# Mutating an antibody Fv against a Bacillales phosphatase

The target is a dual specificity protein phosphatase family protein from Bacillales.

Target sequence: MNIVEMIPHQLYIGGKIKNSDLEFIYNHITAIINLRTEPDLLPFNFNQIVMVWTPLTISSTPGVNWTIKMTKLISRLIDSKHIVFLHDTIGIQRLGFVITAFYMYRFNLTRDQALALIRQKKSNINPPENYMNLLLEFEATLQRS

Starting Fv, with VH and VL each numbered sequentially: VH: QVQLVQSGAEVKKPGSSVKVSCKASGYTFGDKKTHWVRQAPGQGLEWIGYIVPAVGLIEYNQKFKDKATITADESTNTAYMELSSLRSEDTAVYYCARQYRRIDYWGQGTLVTVSS VL: DIQMTQSPSTLSASVGDRVTITCSASSSLSFIHWYQQKPGKAPKLLIYTTSKLQSGVPARFSGSGSGTEFTLTISSLQPDDFATYYCHQGLSLPLTFGQGTKVEVK

A model of the two together, with the target as the first chain:
Amino acid sequence: MNIVEMIPHQLYIGGKIKNSDLEFIYNHITAIINLRTEPDLLPFNFNQIVMVWTPLTISSTPGVNWTIKMTKLISRLIDSKHIVFLHDTIGIQRLGFVITAFYMYRFNLTRDQALALIRQKKSNINPPENYMNLLLEFEATLQRS
Amino acid sequence: QVQLVQSGAEVKKPGSSVKVSCKASGYTFGDKKTHWVRQAPGQGLEWIGYIVPAVGLIEYNQKFKDKATITADESTNTAYMELSSLRSEDTAVYYCARQYRRIDYWGQGTLVTVSS
Amino acid sequence: DIQMTQSPSTLSASVGDRVTITCSASSSLSFIHWYQQKPGKAPKLLIYTTSKLQSGVPARFSGSGSGTEFTLTISSLQPDDFATYYCHQGLSLPLTFGQGTKVEVK
């Protein structure tokens, strides 16, 4: 619903961008990752923001290789001093998968550790069951790497 | 280059407490696990716990949950471990260690001696 | 808790000997790590993910194993290799180490 600060000065999460979000995005966000099946449309004076559109659906998973690439992309943006806004439509399911995967990768956590930490800041985060299974597969991949 | 520098040796009486520091450099301290491991004289390595400072995650070995308190200060890139209610059995070298993918860099160790 | 049991506890060897250290885990593990520790020094990562050498580790060191049984081998012992060796599992909390194997001069 609202934009939530996950990592100070680095990472924010939320749902579909609303007009009430535009002032915050203009002043604080330098990169947007959009997981919705529809593109973001921002005013032209936001053209300095890096816009990444990587749609996900609820019904099917993108696989471990996509998950690796996405978590590396978020990390590279943050390491390049971007302030990232990561969002889907509602801010619960697909976002829940991606933010959990990122915490697992960035902080070397199990799925359940990552999810518990994330829920302290946004309690309704809830990846769908198919994505929960993908996160276990991703966990095994990270442990081996 | 990655470096972990620990505070100096301590001699303490039973019942007191001690706080050991571990200053990190050469990497992003907040994103990584900092572990604490003890080694009693002539003995092996025993894991105490870790902290991930950026997200405030702390995990303890159940054996040490009431003995050790792990904290960190990201502004100084320093991890801390406080040992309470010291007993002679707490005499050991205490190491901090960084984990990226696995534990790969260790501090020099801090000898804590508990004697009356 | 996963117990890691090393064998032998102490090993006497001469320069040039082939040295083998075994580590048994109480539960199956996907992999383990090996650490070397010299007196008065911190442990040093030697082998990770069972068989991969850490940067700067000589090729005479090797690791193998799977399941519950793992082995560290030094093909031709050098003077720098007299130390204590620990196996370690980082997969399950609490993290655990083997009790150590001291390799000493015969």
């Amino acid at each position: 619903m609202n934009i939530v600060e996950m990592i100070p000065h680095q990472l924010y999460i939320g749902g579909k961008i609303k007009n009430s979000d535009l002032e915050f995005i203009y002043n604080h966000i330098t990169a947007i990752i959009n997981l919705r099946t529809e593109p973001d449309l921002l005013p032209f004076n936001f053209n300095q923001i890096v816009m990444v559109w990587t749609p996900l659906t609820i019904s099917s998973t993108p696989g471990v290789n996509w998950t690796i690439k996405m978590t590396k992309l978020i990390s590279r943006l943050i390491d390049s001093k971007h302030i990232v806004f990561l969002h889907d439509t509602i801010g619960i399911q697909r976002l829940g998968f991606v933010i959990t995967a990122f915490y697992m990768y960035r902080f070397n956590l199990t799925r359940d550790q990552a999810l518990a930490l994330i829920r302290q800041k946004k309690s309704n985060i809830n990846p769908p069951e198919n994505y929960m299974n993908l996160l276990l597969e991703f966990e095994a991949t990270l442990q081996r790497s | 280059q990655v470096q972990l520098v620990q505070s100096g040796a301590e001699v303490k009486k039973p019942g007191s407490s001690v706080k050991v520091s571990c200053k990190a450099s050469g990497y992003t301290f907040g994103d990584k696990k900092t572990h604490w491991v003890r080694q009693a004289p002539g003995q092996g390595l025993e894991w105490i716990g870790y902290i991930v400072p950026a997200v405030g995650l702390i995990e303890y070995n159940q054996k040490f949950k009431d003995k050790a308190t792990i904290t960190a200060d990201e502004s100084t890139n320093t991890a801390y471990m406080e040992l309470s209610s010291l007993r002679s059995e707490d005499t050991a070298v205490y190491y901090c260690a960084r984990q990226y993918r696995r534990i790969d860099y260790w501090g020099q160790g801090t000898l804590v001696t508990v004697s009356s | 808790d996963i117990q890691m049991t090393q064998s032998p506890s102490t090993l006497s060897a001469s320069v040039g000997d082939r040295v083998t250290i075994t580590c048994s885990a109480s539960s199956s593990l996907s992999f383990i790590h090996w650490y070397q520790q010299k007196p008065g020094k911190a442990p040093k990562l030697l082998i990770y993910t069972t068989s991969k050498l850490q940067s700067g580790v000589p090729a005479r060191f090797s690791g193998s194993g799977s399941g519950t049984e793992f082995t560290l081998t030094i093909s031709s012992l050098q003077p720098d290799d007299f130390a204590t060796y620990y196996c370690h599992q980082g997969l399950s909390l609490p993290l655990t180490f083997g009790q150590g194997t001291k390799v000493e001069v015969k």

All structures and effects here come from a prediction model rather than from measurement, and real binding may differ.

## CDR-H2 and the VL loops

Step 1 combines VH V55T and VH E59W. The predicted consequence is greatly weakened binding. VH V55 rests against target Y103, F107 and L117, while VH E59 hydrogen-bonds to target Q113. Threonine adds polarity to a hydrophobic contact, and tryptophan replaces a carboxylate with a bulky ring. The variant cannot be placed reliably, and either mutation could be responsible.

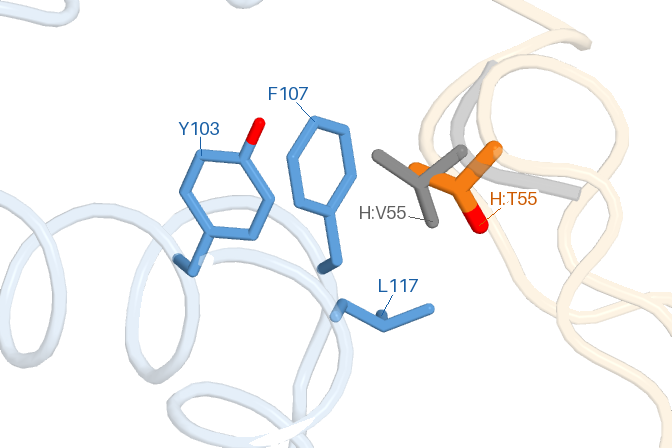
VH V55T, laid onto the earlier pose, with target Y103, F107 and L117 (old side chain gray, new one orange, target blue). Dashes in these pictures mark polar contacts in a single prediction; the text counts only contacts that most of the models share.

Step 2 compares VH V52L with the running best, still the starting design. Its modelled binding is far worse. The valine lies against target F107, but with leucine the model finds no dependable pose. Since both are hydrophobic, shape is the likely problem: leucine branches farther from the backbone.

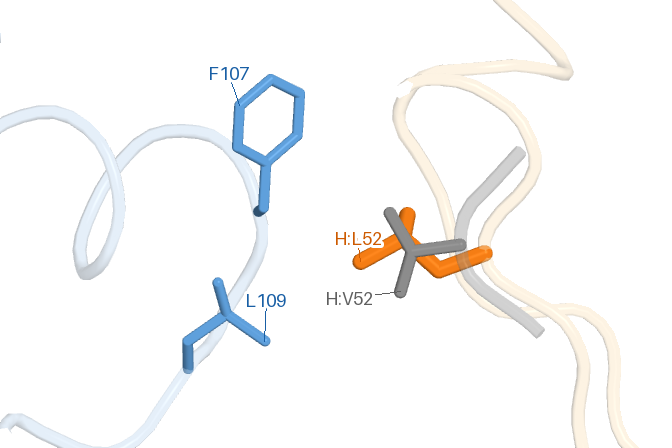
VH V52L with target F107 and L109.

Step 3 pairs VH L57Y with VL L91Y. In this model, they leave the Fv much worse at binding. VH Y57 keeps the leucine's contact with target L117 and adds L109 and Q113, while VL Y91 still meets target Q143. These contacts do not explain the loss, and they show that touching more residues need not help.

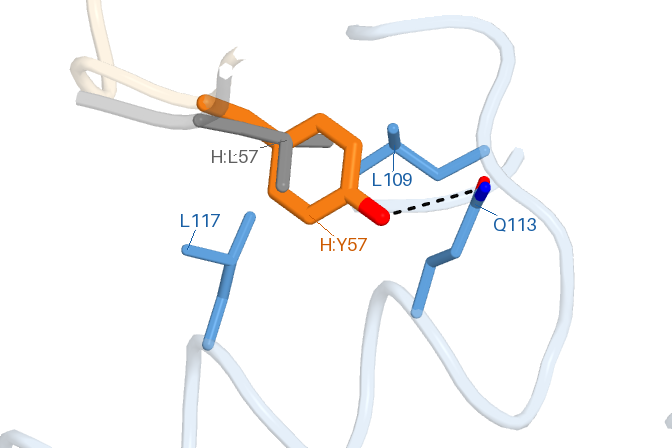
VH L57Y with target L109, Q113 and L117.

Step 4 introduces VL F31E and VL L93F. The predicted effect is much weaker binding. VL F31 lies against target Q143 and R144, whereas glutamate only grazes Q143 and forms no salt bridge with R144. Either residue at VL 93 merely brushes target Q113. The lost packing is a plausible cause, though it is not tested alone.

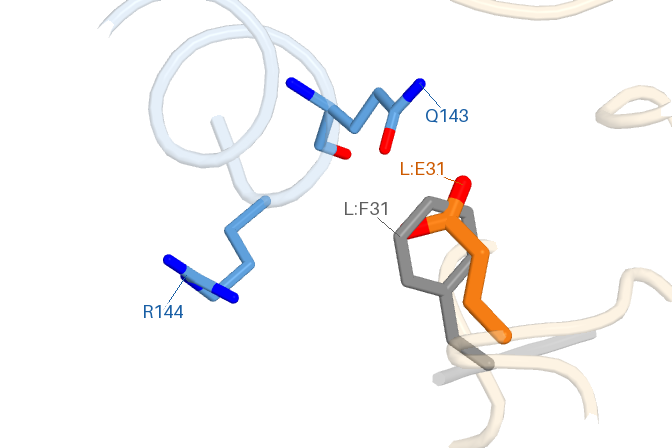
VL F31E with target Q143 and R144.

## CDR-H3 and the surrounding loops

Step 5 is VH Y100K. Predicted binding after this mutation is stronger, and the variant becomes the running best. Tyrosine and lysine both hydrogen-bond to target N108 through their own backbone. The ring is evidently dispensable, but this unchanged contact does not account for the gain.

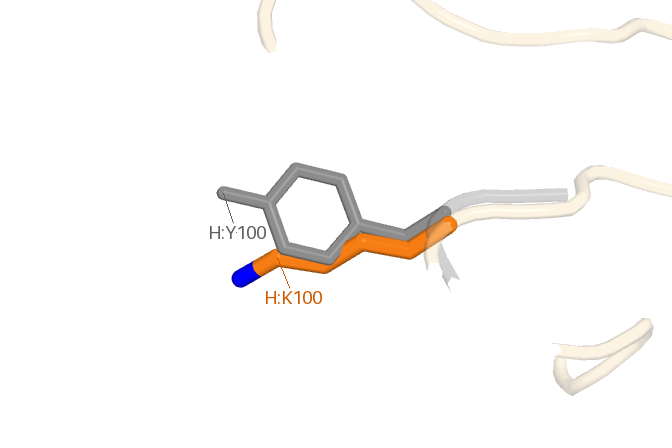
VH Y100K, with no target residue close enough to be drawn.

Step 6 tries VH Y50N with VL K52W, and computed binding suffers badly. The shorter asparagine loses the tyrosine's hydrogen bond to target Q113, and tryptophan loses the lysine's faint contact with target R144. VH L57 also leaves target L117, although VH R101 gains packing against target Y105. Reach at VH 50 may matter, but the two effects cannot be separated.

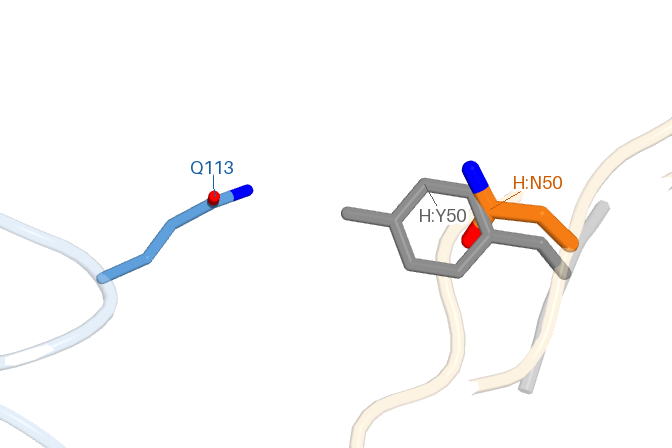
VH Y50N with target Q113.

Step 7 is VH R101Y. The expected consequence is weakened binding. Arginine hydrogen-bonds to the backbone of target Y105 and leans on target S145, while tyrosine keeps only the S145 contact. This suggests that the long side chain and its guanidinium donor suit the site better than a ring does.

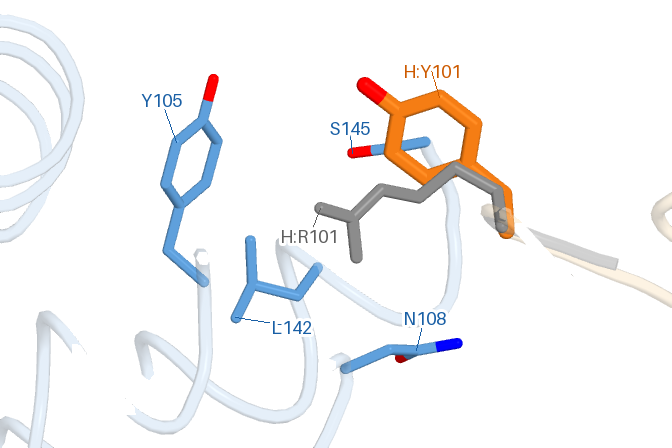
VH R101Y with target Y105, N108, L142 and S145.

Step 8 sets VH K100I plus VH R101K against the running best. The model judges binding far worse. VH I100 preserves the backbone bond to target N108, but VH K101 loses the bond to target Y105 and only skims N108 and S145. Positive charge alone seems not to replace arginine, although the isoleucine may share the blame.

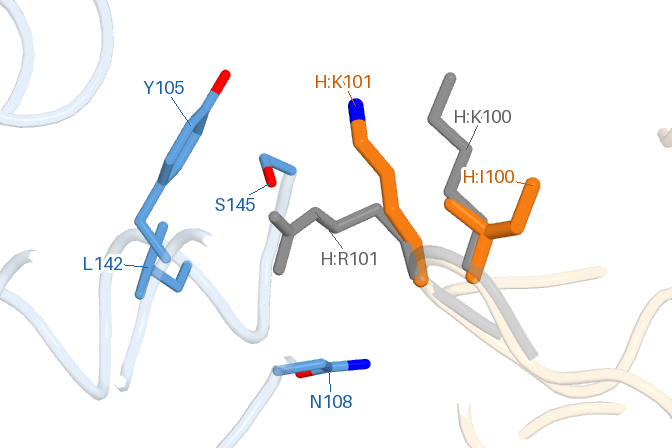
VH R101K and VH K100I with target Y105, N108, L142 and S145.

Step 9 makes VH D31L and VH R101G. Together they appear, in the model, to leave the Fv far worse at binding. VH D31 touches target R106 and F107 and forms a salt bridge with R106, which leucine cannot do. Glycine removes the side chain that bonds to target Y105. No trustworthy pose emerges, so these are only possible causes.

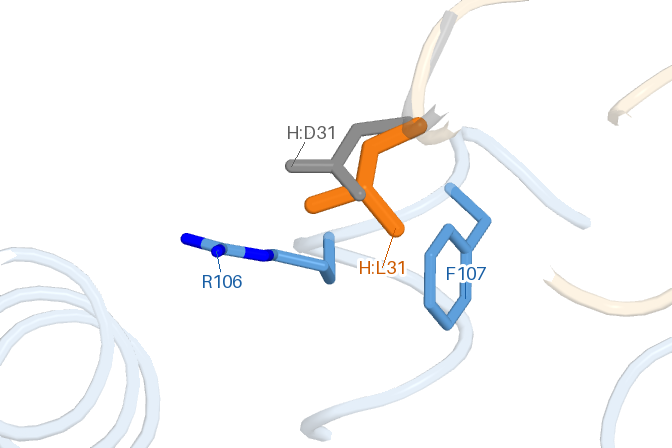
VH D31L, laid onto the earlier pose, with target R106 and F107.

Step 10 brings in VH Q99N and VL F31Q. The modelled effect is stronger binding, and both join VH Y100K in the running best. At VH 99, a marginal contact with target N108 becomes a hydrogen bond. VL Q31 gives up packing on target R144 but stays against Q143 and bonds to its backbone, while VL K52 gains a bond to the R144 backbone. Glutamine can donate to a carbonyl, unlike phenylalanine or the glutamate of step 4. That may help, though the credit belongs to the pair.

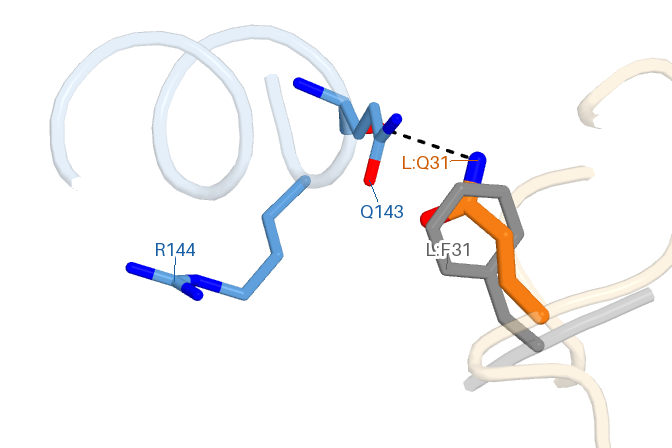
VL F31Q with target Q143 and R144.

## Around target F107 and Q143

Step 11 combines VH V52I and VL G90N. Modelled binding is about the same, so neither is kept. Isoleucine stays against target F107, and neither residue at VL 90 makes a lasting contact. Elsewhere, VH A54, L57 and N99 lose their contacts with target F107, L117 and N108, respectively. Isoleucine shares valine's branching next to the backbone, which may be why it is tolerated here when leucine fails in step 2.

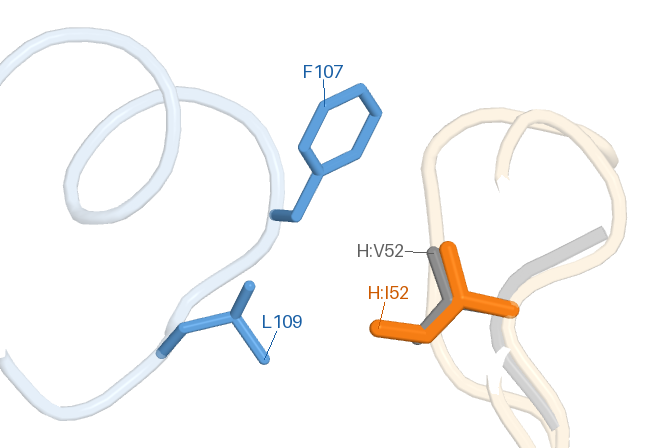
VH V52I with target F107 and L109.

Step 12 is VH V55F, and here predicted binding suffers greatly. Like valine, phenylalanine meets target Y103, F107 and L117, but VH V52 and A54 both lose F107. The large ring probably pushes its neighbours off the patch. VH D31 also moves away from the like charge of target D79, which evidently does not compensate.

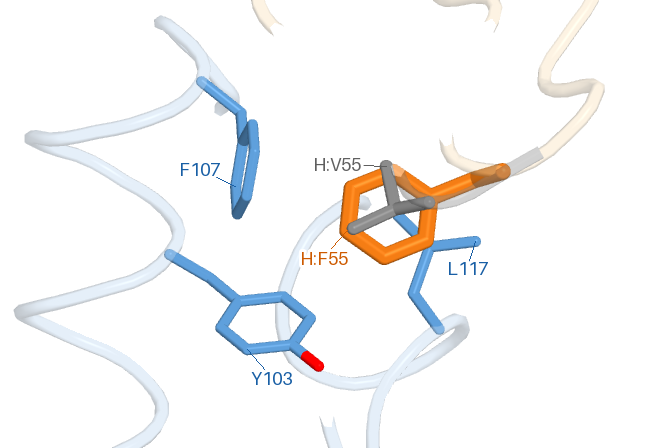
VH V55F with target Y103, F107 and L117.

Step 13 is VL L91E. The computed consequence is weakened binding. Leucine sits against target Q143, whereas glutamate holds no stable contact. Even a polar residue like Q143 offers methylene groups to pack against, and a carboxylate probably prefers solvent.

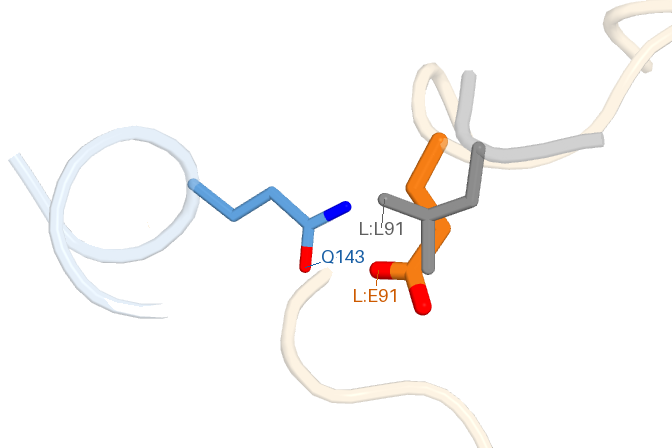
VL L91E with target Q143.

Step 14 compares VH A54K plus VH N99Q with the running best. Predicted binding is roughly equivalent, and the pair is dropped. Lysine keeps the alanine's contact with target F107 and extends to target I7, while VH D31 is no longer close to target D79. Returning to glutamine at VH 99 loses the hydrogen bond to target N108. A gain and a loss may cancel, or both may be minor.

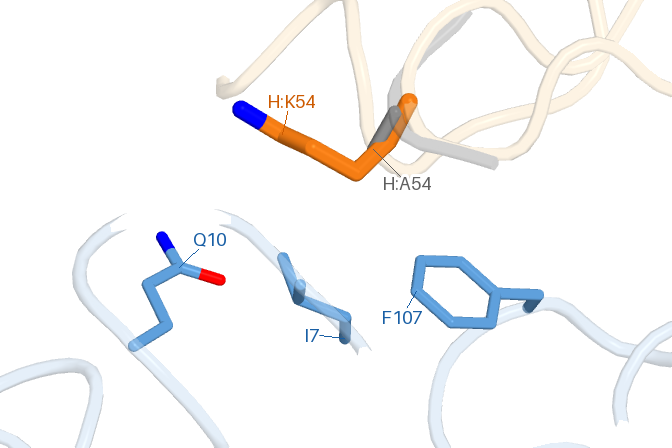
VH A54K with target I7, Q10 and F107.

Step 15 pairs VH A54R with VL G90N. In this model, they leave the Fv better at binding, and both enter the running best. Arginine spans target F107 and I7, while VL 90 still has no persistent contact. VH D31 again moves away from target D79, though VH N99 and R101 each lose a hydrogen bond to target N108. The added packing and eased repulsion may help, but lysine shows both in step 14, and the arginine is never tested alone.

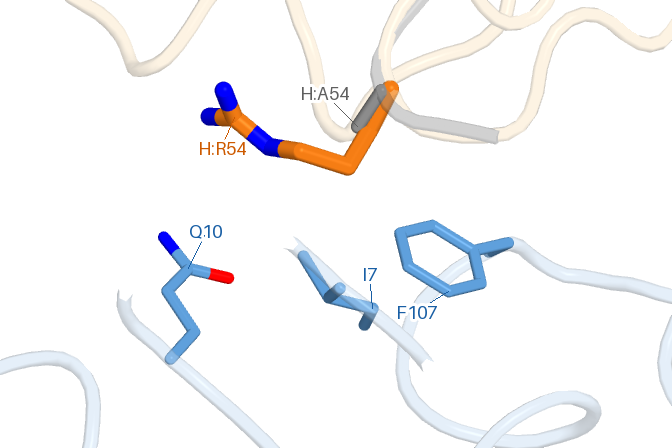
VH A54R with target I7, Q10 and F107.

## The target's C-terminus and hydrophobic patch

Step 16 is the framework mutation VL Y48I. The expected effect is that binding gets neither stronger nor weaker, and the tyrosine stays. With isoleucine, the glancing contact with target S145 disappears, as does the bond from VL K52 to the backbone of target R144. Neither seems essential.

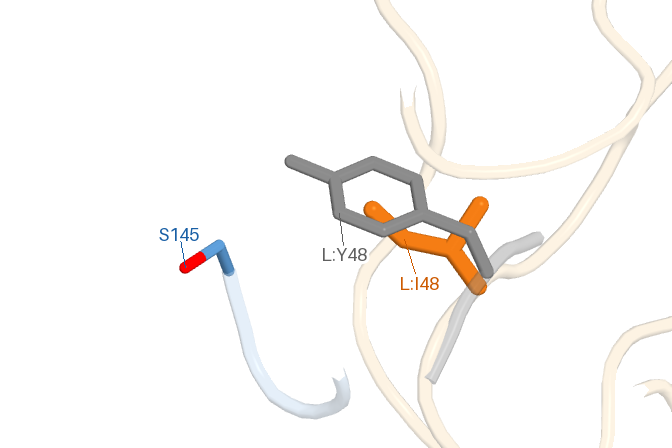
VL Y48I with target S145.

Step 17 combines VH V55F and VH R101K. Expected binding is much weaker. VH F55 still touches target Y103, F107 and L117, but VH V52 leaves F107 and VH L57 leaves L117. VH K101 trades the arginine's contacts with target Y105 and N108 for packing on S145. VH K100 loses its backbone bond to N108, while VH K33 and N99 gain bonds to that residue. The pattern echoes steps 8 and 12.

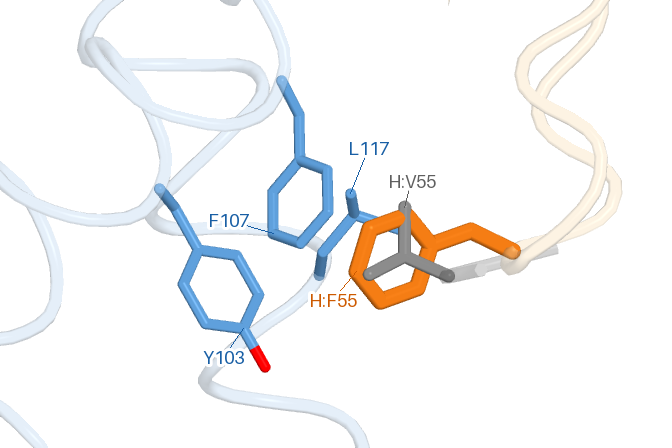
VH V55F with target Y103, F107 and L117.

## What the predictions favor

The overall best design comes from step 15 and carries VH A54R, Q99N and Y100K with VL F31Q and G90N. Its interface is modelled with confidence, and its predicted binding is far better than that of the starting Fv.

Final sequence: VH: QVQLVQSGAEVKKPGSSVKVSCKASGYTFGDKKTHWVRQAPGQGLEWIGYIVPRVGLIEYNQKFKDKATITADESTNTAYMELSSLRSEDTAVYYCARNKRRIDYWGQGTLVTVSS VL: DIQMTQSPSTLSASVGDRVTITCSASSSLSQIHWYQQKPGKAPKLLIYTTSKLQSGVPARFSGSGSGTEFTLTISSLQPDDFATYYCHQNLSLPLTFGQGTKVEVK

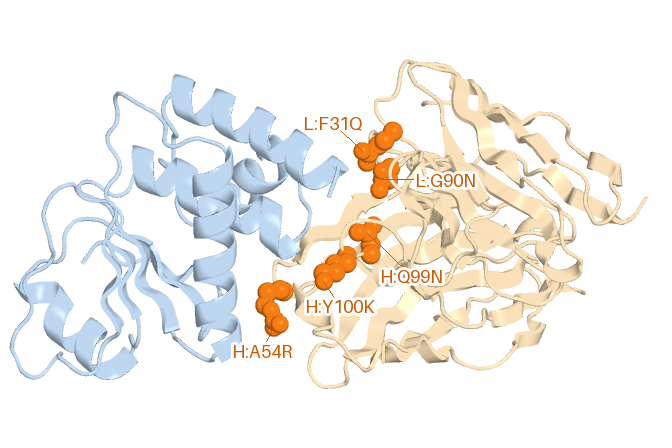
The whole final complex, with the target pale blue, the binder pale orange and the side chains that differ from the start as orange spheres.

On the hydrophobic patch of target Y103, F107 and L117, the predictions favor compact aliphatic side chains: valine or perhaps isoleucine at VH 52, valine at VH 55 and leucine at VH 57. At its edge, VH 54 has room for a long basic residue that reaches target I7.

Around the patch, they favor specific polar partners. VH D31 pairs with target R106, VH Y50 and E59 bond to Q113, and VH K33 and the backbone of VH K100 hold N108. Donors meet the target's backbone, with VH R101 at Y105, VH R102 at S145 and VL Q31 at Q143, whose residue is also covered by VL L91. Several of these preferences rest on paired mutations or untested contacts.

The clearest things to avoid are leucine at VH 52, phenylalanine at VH 55, glutamate beside target Q143 and replacement of VH R101.